# A nanobody against the strand face of an Aha1-like protein

The nanobody covered a surface built mainly of β-strands on the Activator of Hsp90 ATPase homolog 1-like protein from Chryseobacterium. Hydrophobic and charged side chains lay together there, bordered by helical glutamates.

Target sequence: METIKSEVMLLAPLKRVWDCFADPKHISKWFFATHSYKVPKAVNDLREGGKFNYTMEAKDGSFGYQFSGTIQELRDLEKILSRLDDGRSVEFHFVKIDDGTTKFTMLFEPETKNTRETQKRFWDVVLNNFEKYVEKQK

Starting nanobody: QWQLVESGGGLVQAGGSLRLSCTASGFTYDRFVMGWYRQTAGNEREWVAFILSGGSPKYADSVKGRFTISRDNAKNTVYLQMNSLKPEDTAVYYCAAIGLFKDERSWGQGTPVTVSS

Predicted complex (target, then binder):
Amino acid sequence: METIKSEVMLLAPLKRVWDCFADPKHISKWFFATHSYKVPKAVNDLREGGKFNYTMEAKDGSFGYQFSGTIQELRDLEKILSRLDDGRSVEFHFVKIDDGTTKFTMLFEPETKNTRETQKRFWDVVLNNFEKYVEKQK
Amino acid sequence: QWQLVESGGGLVQAGGSLRLSCTASGFTYDRFVMGWYRQTAGNEREWVAFILSGGSPKYADSVKGRFTISRDNAKNTVYLQMNSLKPEDTAVYYCAAIGLFKDERSWGQGTPVTVSS
Repeated sequence: METIKSEVMLLAPLKRVWDCFADPKHISKWFFATHSYKVPKAVNDLREGGKFNYTMEAKDGSFGYQFSGTIQELRDLEKILSRLDDGRSVEFHFVKIDDGTTKFTMLFEPETKNTRETQKRFWDVVLNNFEKYVEKQK
Repeated sequence: QWQLVESGGGLVQAGGSLRLSCTASGFTYDRFVMGWYRQTAGNEREWVAFILSGGSPKYADSVKGRFTISRDNAKNTVYLQMNSLKPEDTAVYYCAAIGLFKDERSWGQGTPVTVSS
């Protein structure tokens, strides 16, 4: 089964990228597909065996999405391997390029309800929001 | 063996243009982030531009609007079009390939660029 990759280069130090990715206060600010959505819940127990649950909802109440699962492997400032509640795997990779630049990559198994292209586009938008959010932090 | 070969450097007057090329061999070029770094005497290398495997570019503020990075996957080549060059752009320019893991990095030998006033 081929995974889908979404990646961004962030003009931010590795530690900041990691903290913005993992902290629920930050997650609630960047985890959305468009500005028509809100993030009513973000939970992330950052440890092996810890559970995470991010939600997004259309502001008009017409649609919701949940990204949830369990952290399987955690390598500080380097890698998070997780299993989604539906059994699919997802990996997050953090690579320090230099003191102010980080490469961030998400690899995930596709689900069958949507095309690969739709899933890729969705996560590319989410990661673009993440990139913009992180680069504004200090 | 992985190889990156830069070309296109040289001497140019301020306000002029140069196009750098970097050709990759010995690896799967299209899955790497490609980029350009530069180094002046006595300083650490600084990034100039990246192009993601999907083709999205990113630029350092000092070159934004003047430099354009692009890639031609059929030729395993990344380009840096440098316009409106300034003496401050004088440096050795290095091509870089960056993979998924922190040890998946490769650098070219560098191509010198001199911008005269």

Numbering is sequential along each chain. The binder's CDR2 lay against target Glu7, Met9 and Leu11, while CDR3 reached target His93, Ile97 and Lys103. All structures and binding effects here were computed and would need testing by experiment. Each variant was compared with the baseline, the best design so far, and its replacements were kept only where stated.

## K58R + K102P

With K58R + K102P, predicted affinity fell sharply. Binder Lys58 in CDR2 had formed salt bridges with target Glu131 and Glu135, and Lys102 in CDR3 with target Glu78. Proline removes a charge and restricts the backbone, but no reliable complex emerged to show which replacement mattered.

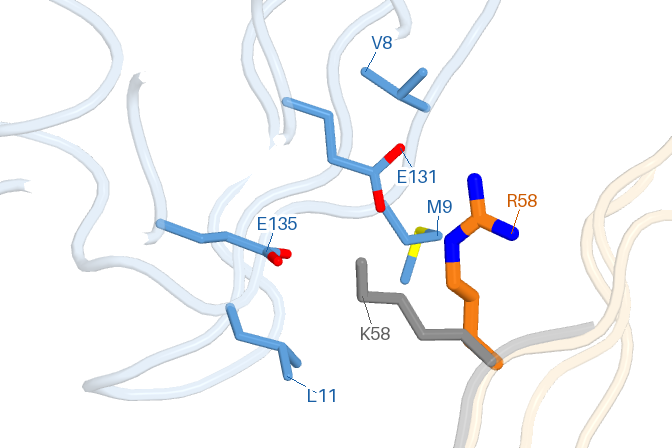
K58R overlaid on the baseline pose near target Glu131 and Glu135, with the old side chain gray, the new one orange and target residues blue. In every panel, a dashed line is a polar contact in that particular model; the text goes by what most predictions agree on, which may be fewer bonds.

## F50R + L52W

F50R + L52W was a much poorer predicted binder. In CDR2, Phe50 had rested on target Met9 and Ile97, and Leu52 on target Glu7 and Met9. Charge and extra bulk may have suited this largely nonpolar patch badly, although the variant's placement was uncertain.

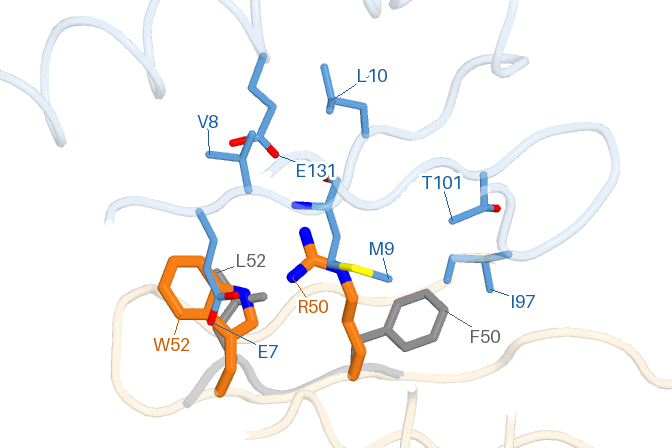
F50R + L52W overlaid on the baseline pose beside target Glu7, Met9 and Ile97.

## K58I + R105G

K58I + R105G was expected to be a far weaker binder. No dependable pose was found, but isoleucine could not reproduce binder Lys58's salt bridges. Glycine also removed the CDR3 side chain that had hydrogen-bonded to the backbone of target Lys96.

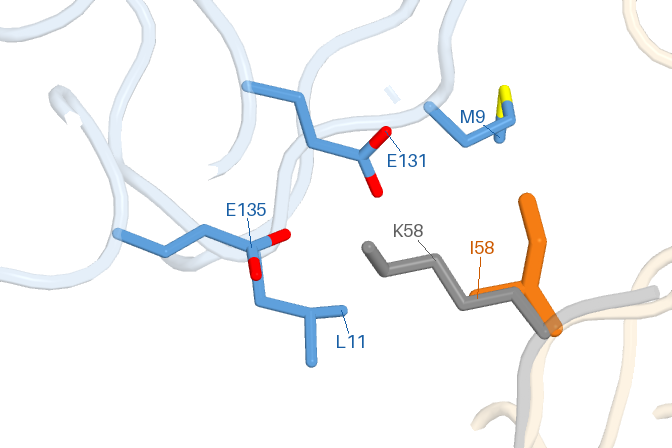
K58I overlaid on the baseline pose near target Leu11, Glu131 and Glu135.

## S53T + F101T

With S53T + F101T, predicted affinity rose, and this variant became the baseline. In CDR2, Thr53 kept serine's hydrogen bonds to target Glu7 and added packing against it, plausibly through its extra methyl group. In CDR3, Phe101 had leaned on target His93, which threonine only grazed. Neither replacement could be credited alone.

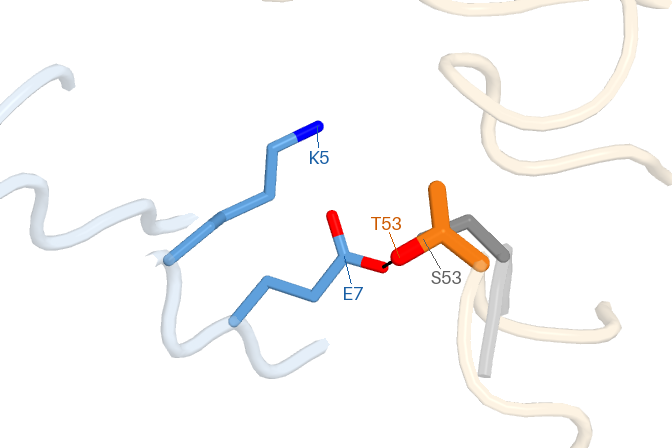
S53T beside target Lys5 and Glu7.

## V33D + R105S

For V33D + R105S, predicted affinity was lower. In CDR1, Val33 had touched target Met9 and Lys103; aspartate formed a salt bridge with that lysine but sat near the like-charged target Glu7. Binder Ser105 lost arginine's bond to target Lys96 and made no lasting contact. These costs may have outweighed the new bridge.

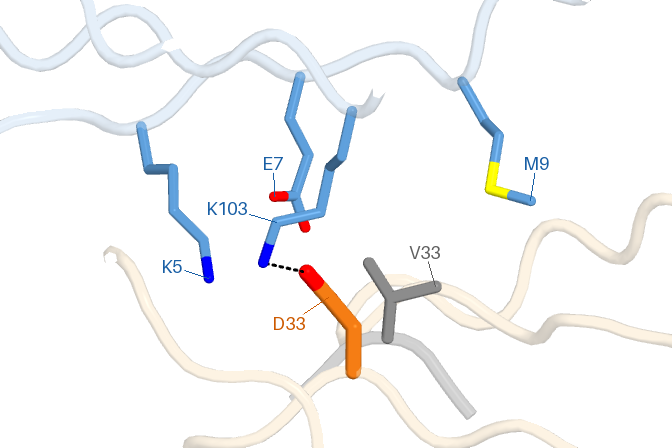
V33D among target Glu7, Met9 and Lys103.

## F50R + L52Y

F50R + L52Y gave far lower predicted affinity. Binder Phe50 had contacted target Met9 and Thr101, and Leu52 target Glu7. The variant could not be placed reliably. Arg50 had now fared badly with different partners, suggesting that charge was unwelcome there.

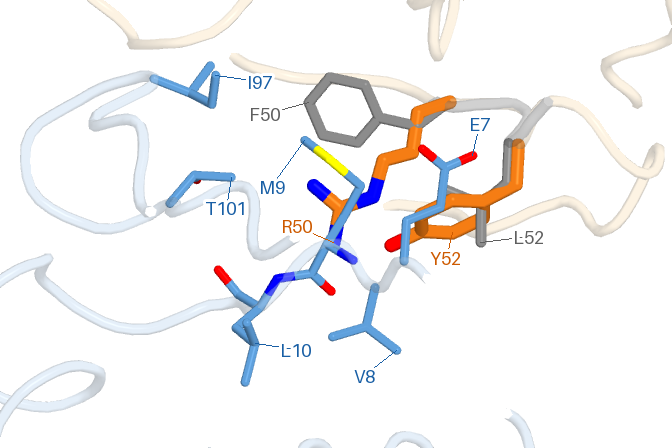
F50R + L52Y overlaid on the baseline pose near target Glu7, Met9 and Thr101.

## Y29F + P57T

Y29F + P57T was a better predicted binder and became the baseline. Neither position 29 in CDR1 nor 57 in CDR2 steadily touched the target, before or after, so direct contacts did not explain the gain. Binder Leu52 regained contact with target Met9, perhaps through a shift in loop shape.

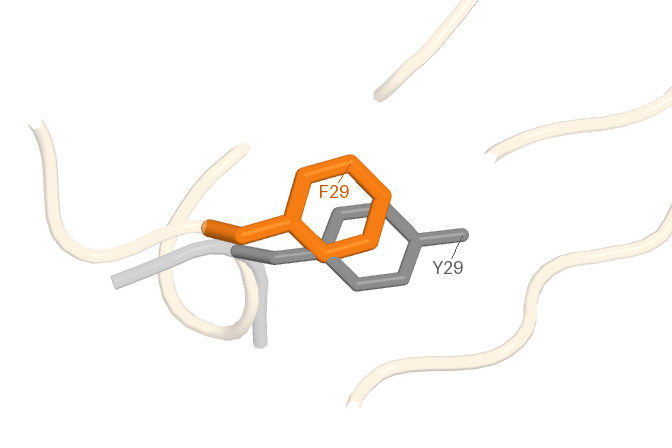
Y29F, with no target residue near enough to draw.

## L52H + K58L

With L52H + K58L, predicted affinity fell steeply. Binder Leu52 had covered target Glu7, Val8 and Met9, and histidine was a more polar substitute. Leucine at 58 lacked the charge to pair with the target's helical glutamates. Either could have hurt, but the new contacts remained unresolved.

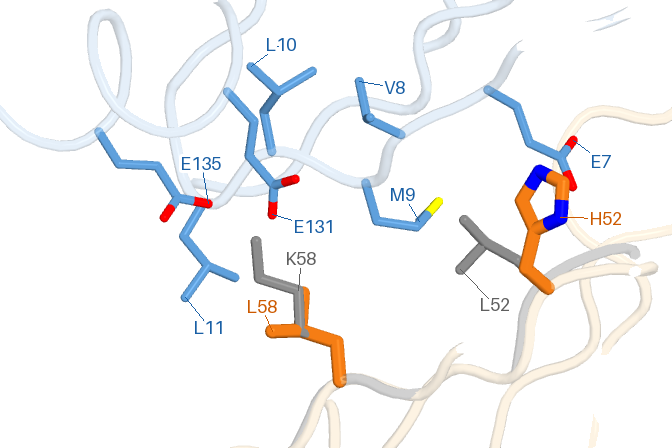
L52H + K58L overlaid on the baseline pose near target Met9, Glu131 and Glu135.

## F50V + L100Y

F50V + L100Y was expected to be a much weaker binder. Valine shortened the side chain facing target Met9, while tyrosine enlarged the CDR3 residue nestled against target His93, Thr105 and Leu107. A gap at one site and crowding at the other were plausible, though no trustworthy pose supported this.

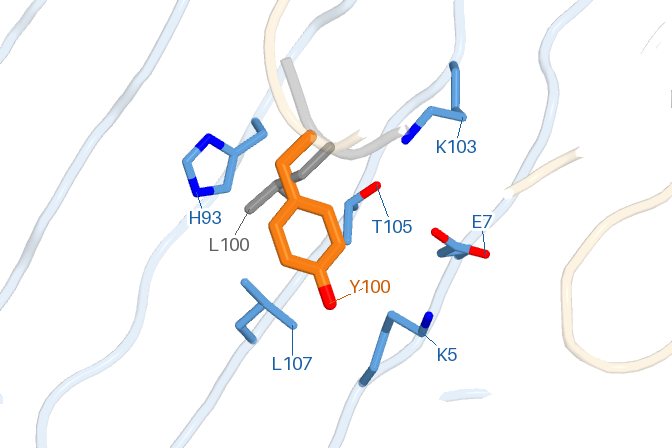
L100Y near target His93, Thr105 and Leu107.

## V33W + L52K

For V33W + L52K, predicted affinity was much lower. Binder Trp33 reached beyond valine's partner, target Lys103, to Glu7, Val8 and Met9. Binder Lys52 traded leucine's packing for a hydrogen bond to the target Glu7 backbone, and neighboring Thr53 lost its backbone bond to that glutamate. The larger residues apparently disturbed the existing fit.

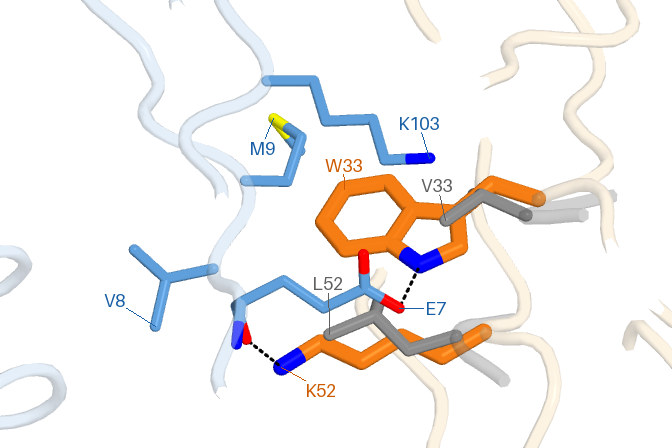
V33W + L52K with target Glu7, Val8, Met9 and Lys103.

## G99P + L100H

G99P + L100H was a far poorer predicted binder. Both CDR3 positions kept their partners: Pro99 bonded through its backbone to target Lys103, and His100 lay against target His93, Thr105 and Leu107. Binder Phe50 and Thr53 lost some contacts, however. Loop strain or histidine's polarity may have contributed.

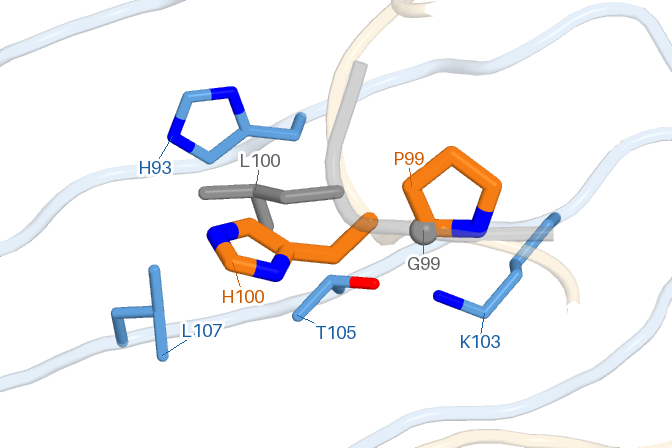
G99P + L100H with target His93, Lys103, Thr105 and Leu107.

## V33D + R105L

With V33D + R105L, predicted affinity rose greatly, and both replacements were carried forward. Binder Asp33 again bridged to target Lys103 despite nearby Glu7. Binder Leu105 exchanged arginine's hydrogen bond for hydrophobic contact with target Ile97. Framework Tyr37 engaged target Asp98 and Thr101, while binder Thr53 lost its bonds to target Glu7.

The contrast with V33D + R105S suggested that leucine's nonpolar surface mattered, although the baselines also differed at positions 29 and 57.

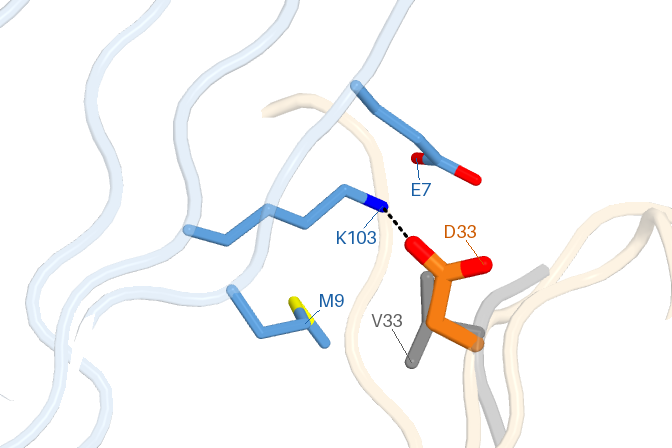
V33D beside target Glu7, Met9 and Lys103.

## F50Y + L100I

F50Y + L100I was expected to be a weaker binder. Binder Phe50 had spanned target Met9, Ile97 and Thr101, whereas tyrosine retained only Met9. Binder Ile100 kept leucine's partners. The added hydroxyl or the altered branching may have spoiled a close fit.

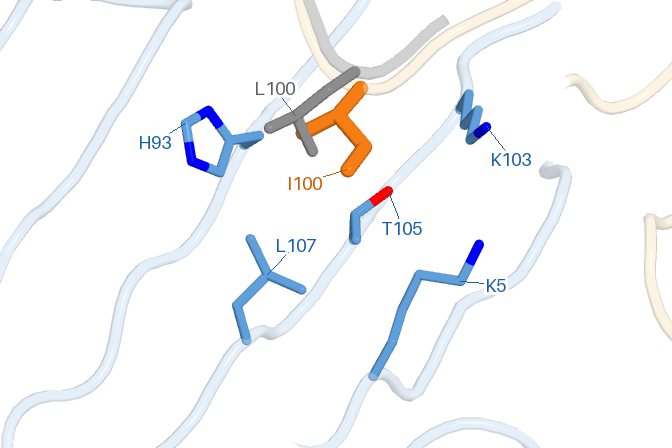
L100I near target His93, Thr105 and Leu107.

## I98F + T101Y

For I98F + T101Y, predicted affinity fell substantially. In CDR3, Phe98 kept contact with target Ile97 but lost isoleucine's packing against Met9 and Lys103. Binder Tyr101 settled against target His93, which threonine had only brushed, while framework Tyr37 lost packing contacts. The added aromatic bulk may have unsettled the interface.

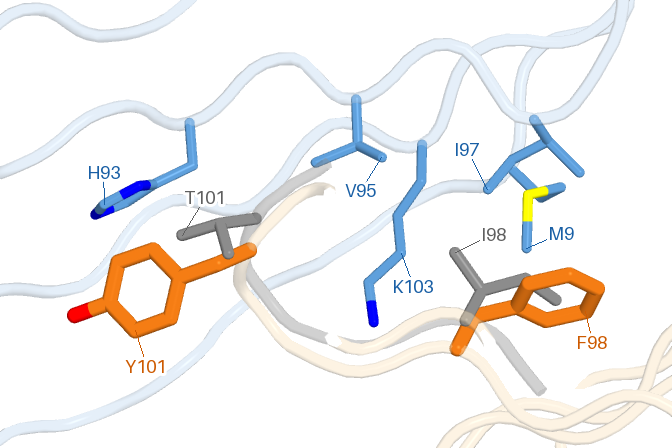
I98F + T101Y with target Met9, His93, Ile97 and Lys103.

## F50S + K58R

F50S + K58R was a poorer predicted binder. Binder Arg58 preserved lysine's interactions with target Met9, Leu11, Glu131 and Glu135. Binder Ser50 scarcely reached target Met9 and lost Ile97 and Thr101, making the missing ring the likelier cause.

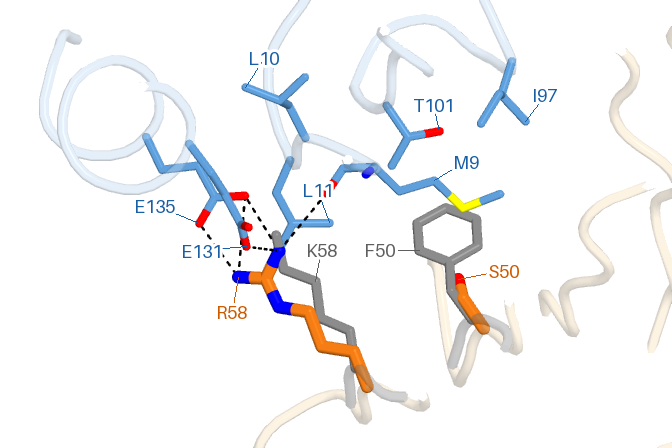
F50S + K58R with target Met9, Ile97, Glu131 and Glu135.

## T53N + E104G

With T53N + E104G, predicted affinity was far lower. Binder Thr53 had only skimmed target Lys5 and Glu7, and Glu104 in CDR3 had no stable target partner. Those contacts did not explain the loss, and the variant yielded no convincing pose. Glycine may have loosened the loop.

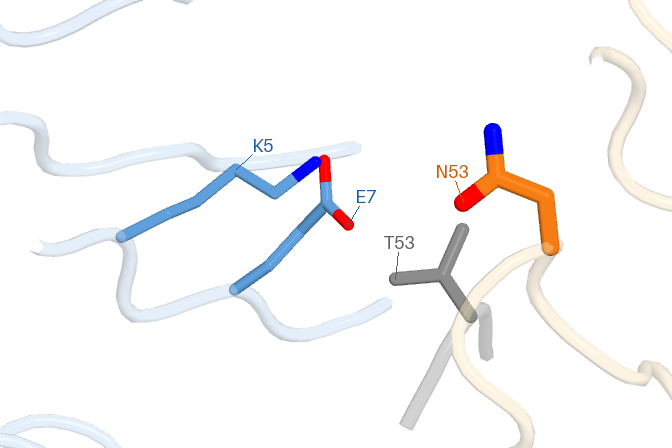
T53N near target Lys5 and Glu7.

## L100H + K102N

L100H + K102N was expected to be a weaker binder. Binder His100 retained leucine's neighbors but offered them a more polar surface. Binder Asn102 lost lysine's salt bridge and packing with target Glu78. Either change could have accounted for the decline.

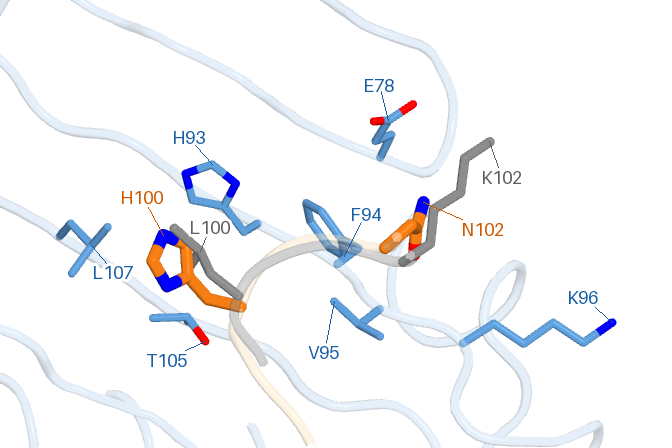
L100H + K102N with target Glu78, His93 and Leu107.

## L52Y + T53M

L52Y + T53M left predicted affinity about the same, so the baseline stayed. Binder Tyr52 kept leucine's partners, reached target Val8 and hydrogen-bonded to the Met9 backbone. Binder Met53 lay more fully against target Lys5 than threonine had. The additional contacts brought no clear predicted benefit.

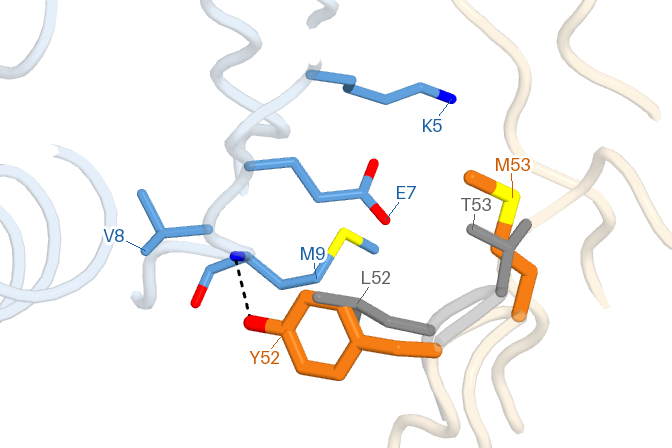
L52Y + T53M with target Lys5, Glu7, Val8 and Met9.

## The resulting design

The best design carried Y29F + V33D + S53T + P57T + F101T + R105L. It was expected to be a much stronger binder than the starting nanobody, and its interface was modelled with confidence.

Final sequence: QWQLVESGGGLVQAGGSLRLSCTASGFTFDRFDMGWYRQTAGNEREWVAFILTGGSTKYADSVKGRFTISRDNAKNTVYLQMNSLKPEDTAVYYCAAIGLTKDELSWGQGTPVTVSS

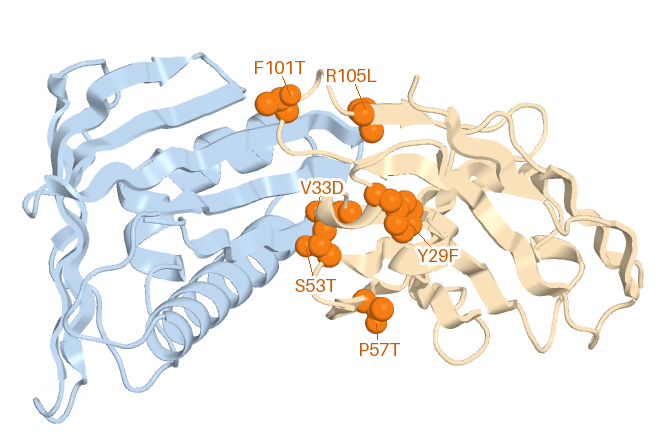
The final complex, with the target pale blue, the binder pale orange and side chains differing from the start as orange spheres.

## What this target wants from a binder

The predictions favored a hydrophobic center over target Met9 and Ile97, supplied by the binder's aromatic Phe50 and aliphatic Ile98 and Leu105, with support from framework Tyr37, Trp47 and Trp107. Leucine suited binder position 100, against target His93, Thr105 and Leu107. It also suited position 52, where tyrosine was tolerated alongside Met53.

Around that center, they favored complementary charges: binder Lys58 toward target Glu131 and Glu135, and binder Lys102 toward target Glu78. Target Lys103 accepted backbone hydrogen bonds from binder Ile98 and Gly99, plus a salt bridge from Asp33, which featured in a gain only alongside Leu105.

The predictions argued against charged or small residues at binder position 50, loss of positive charge at 58 or 102, and added bulk or rigidity at 98 to 100. Because replacements came in pairs, these preferences remained inferences about the individual positions.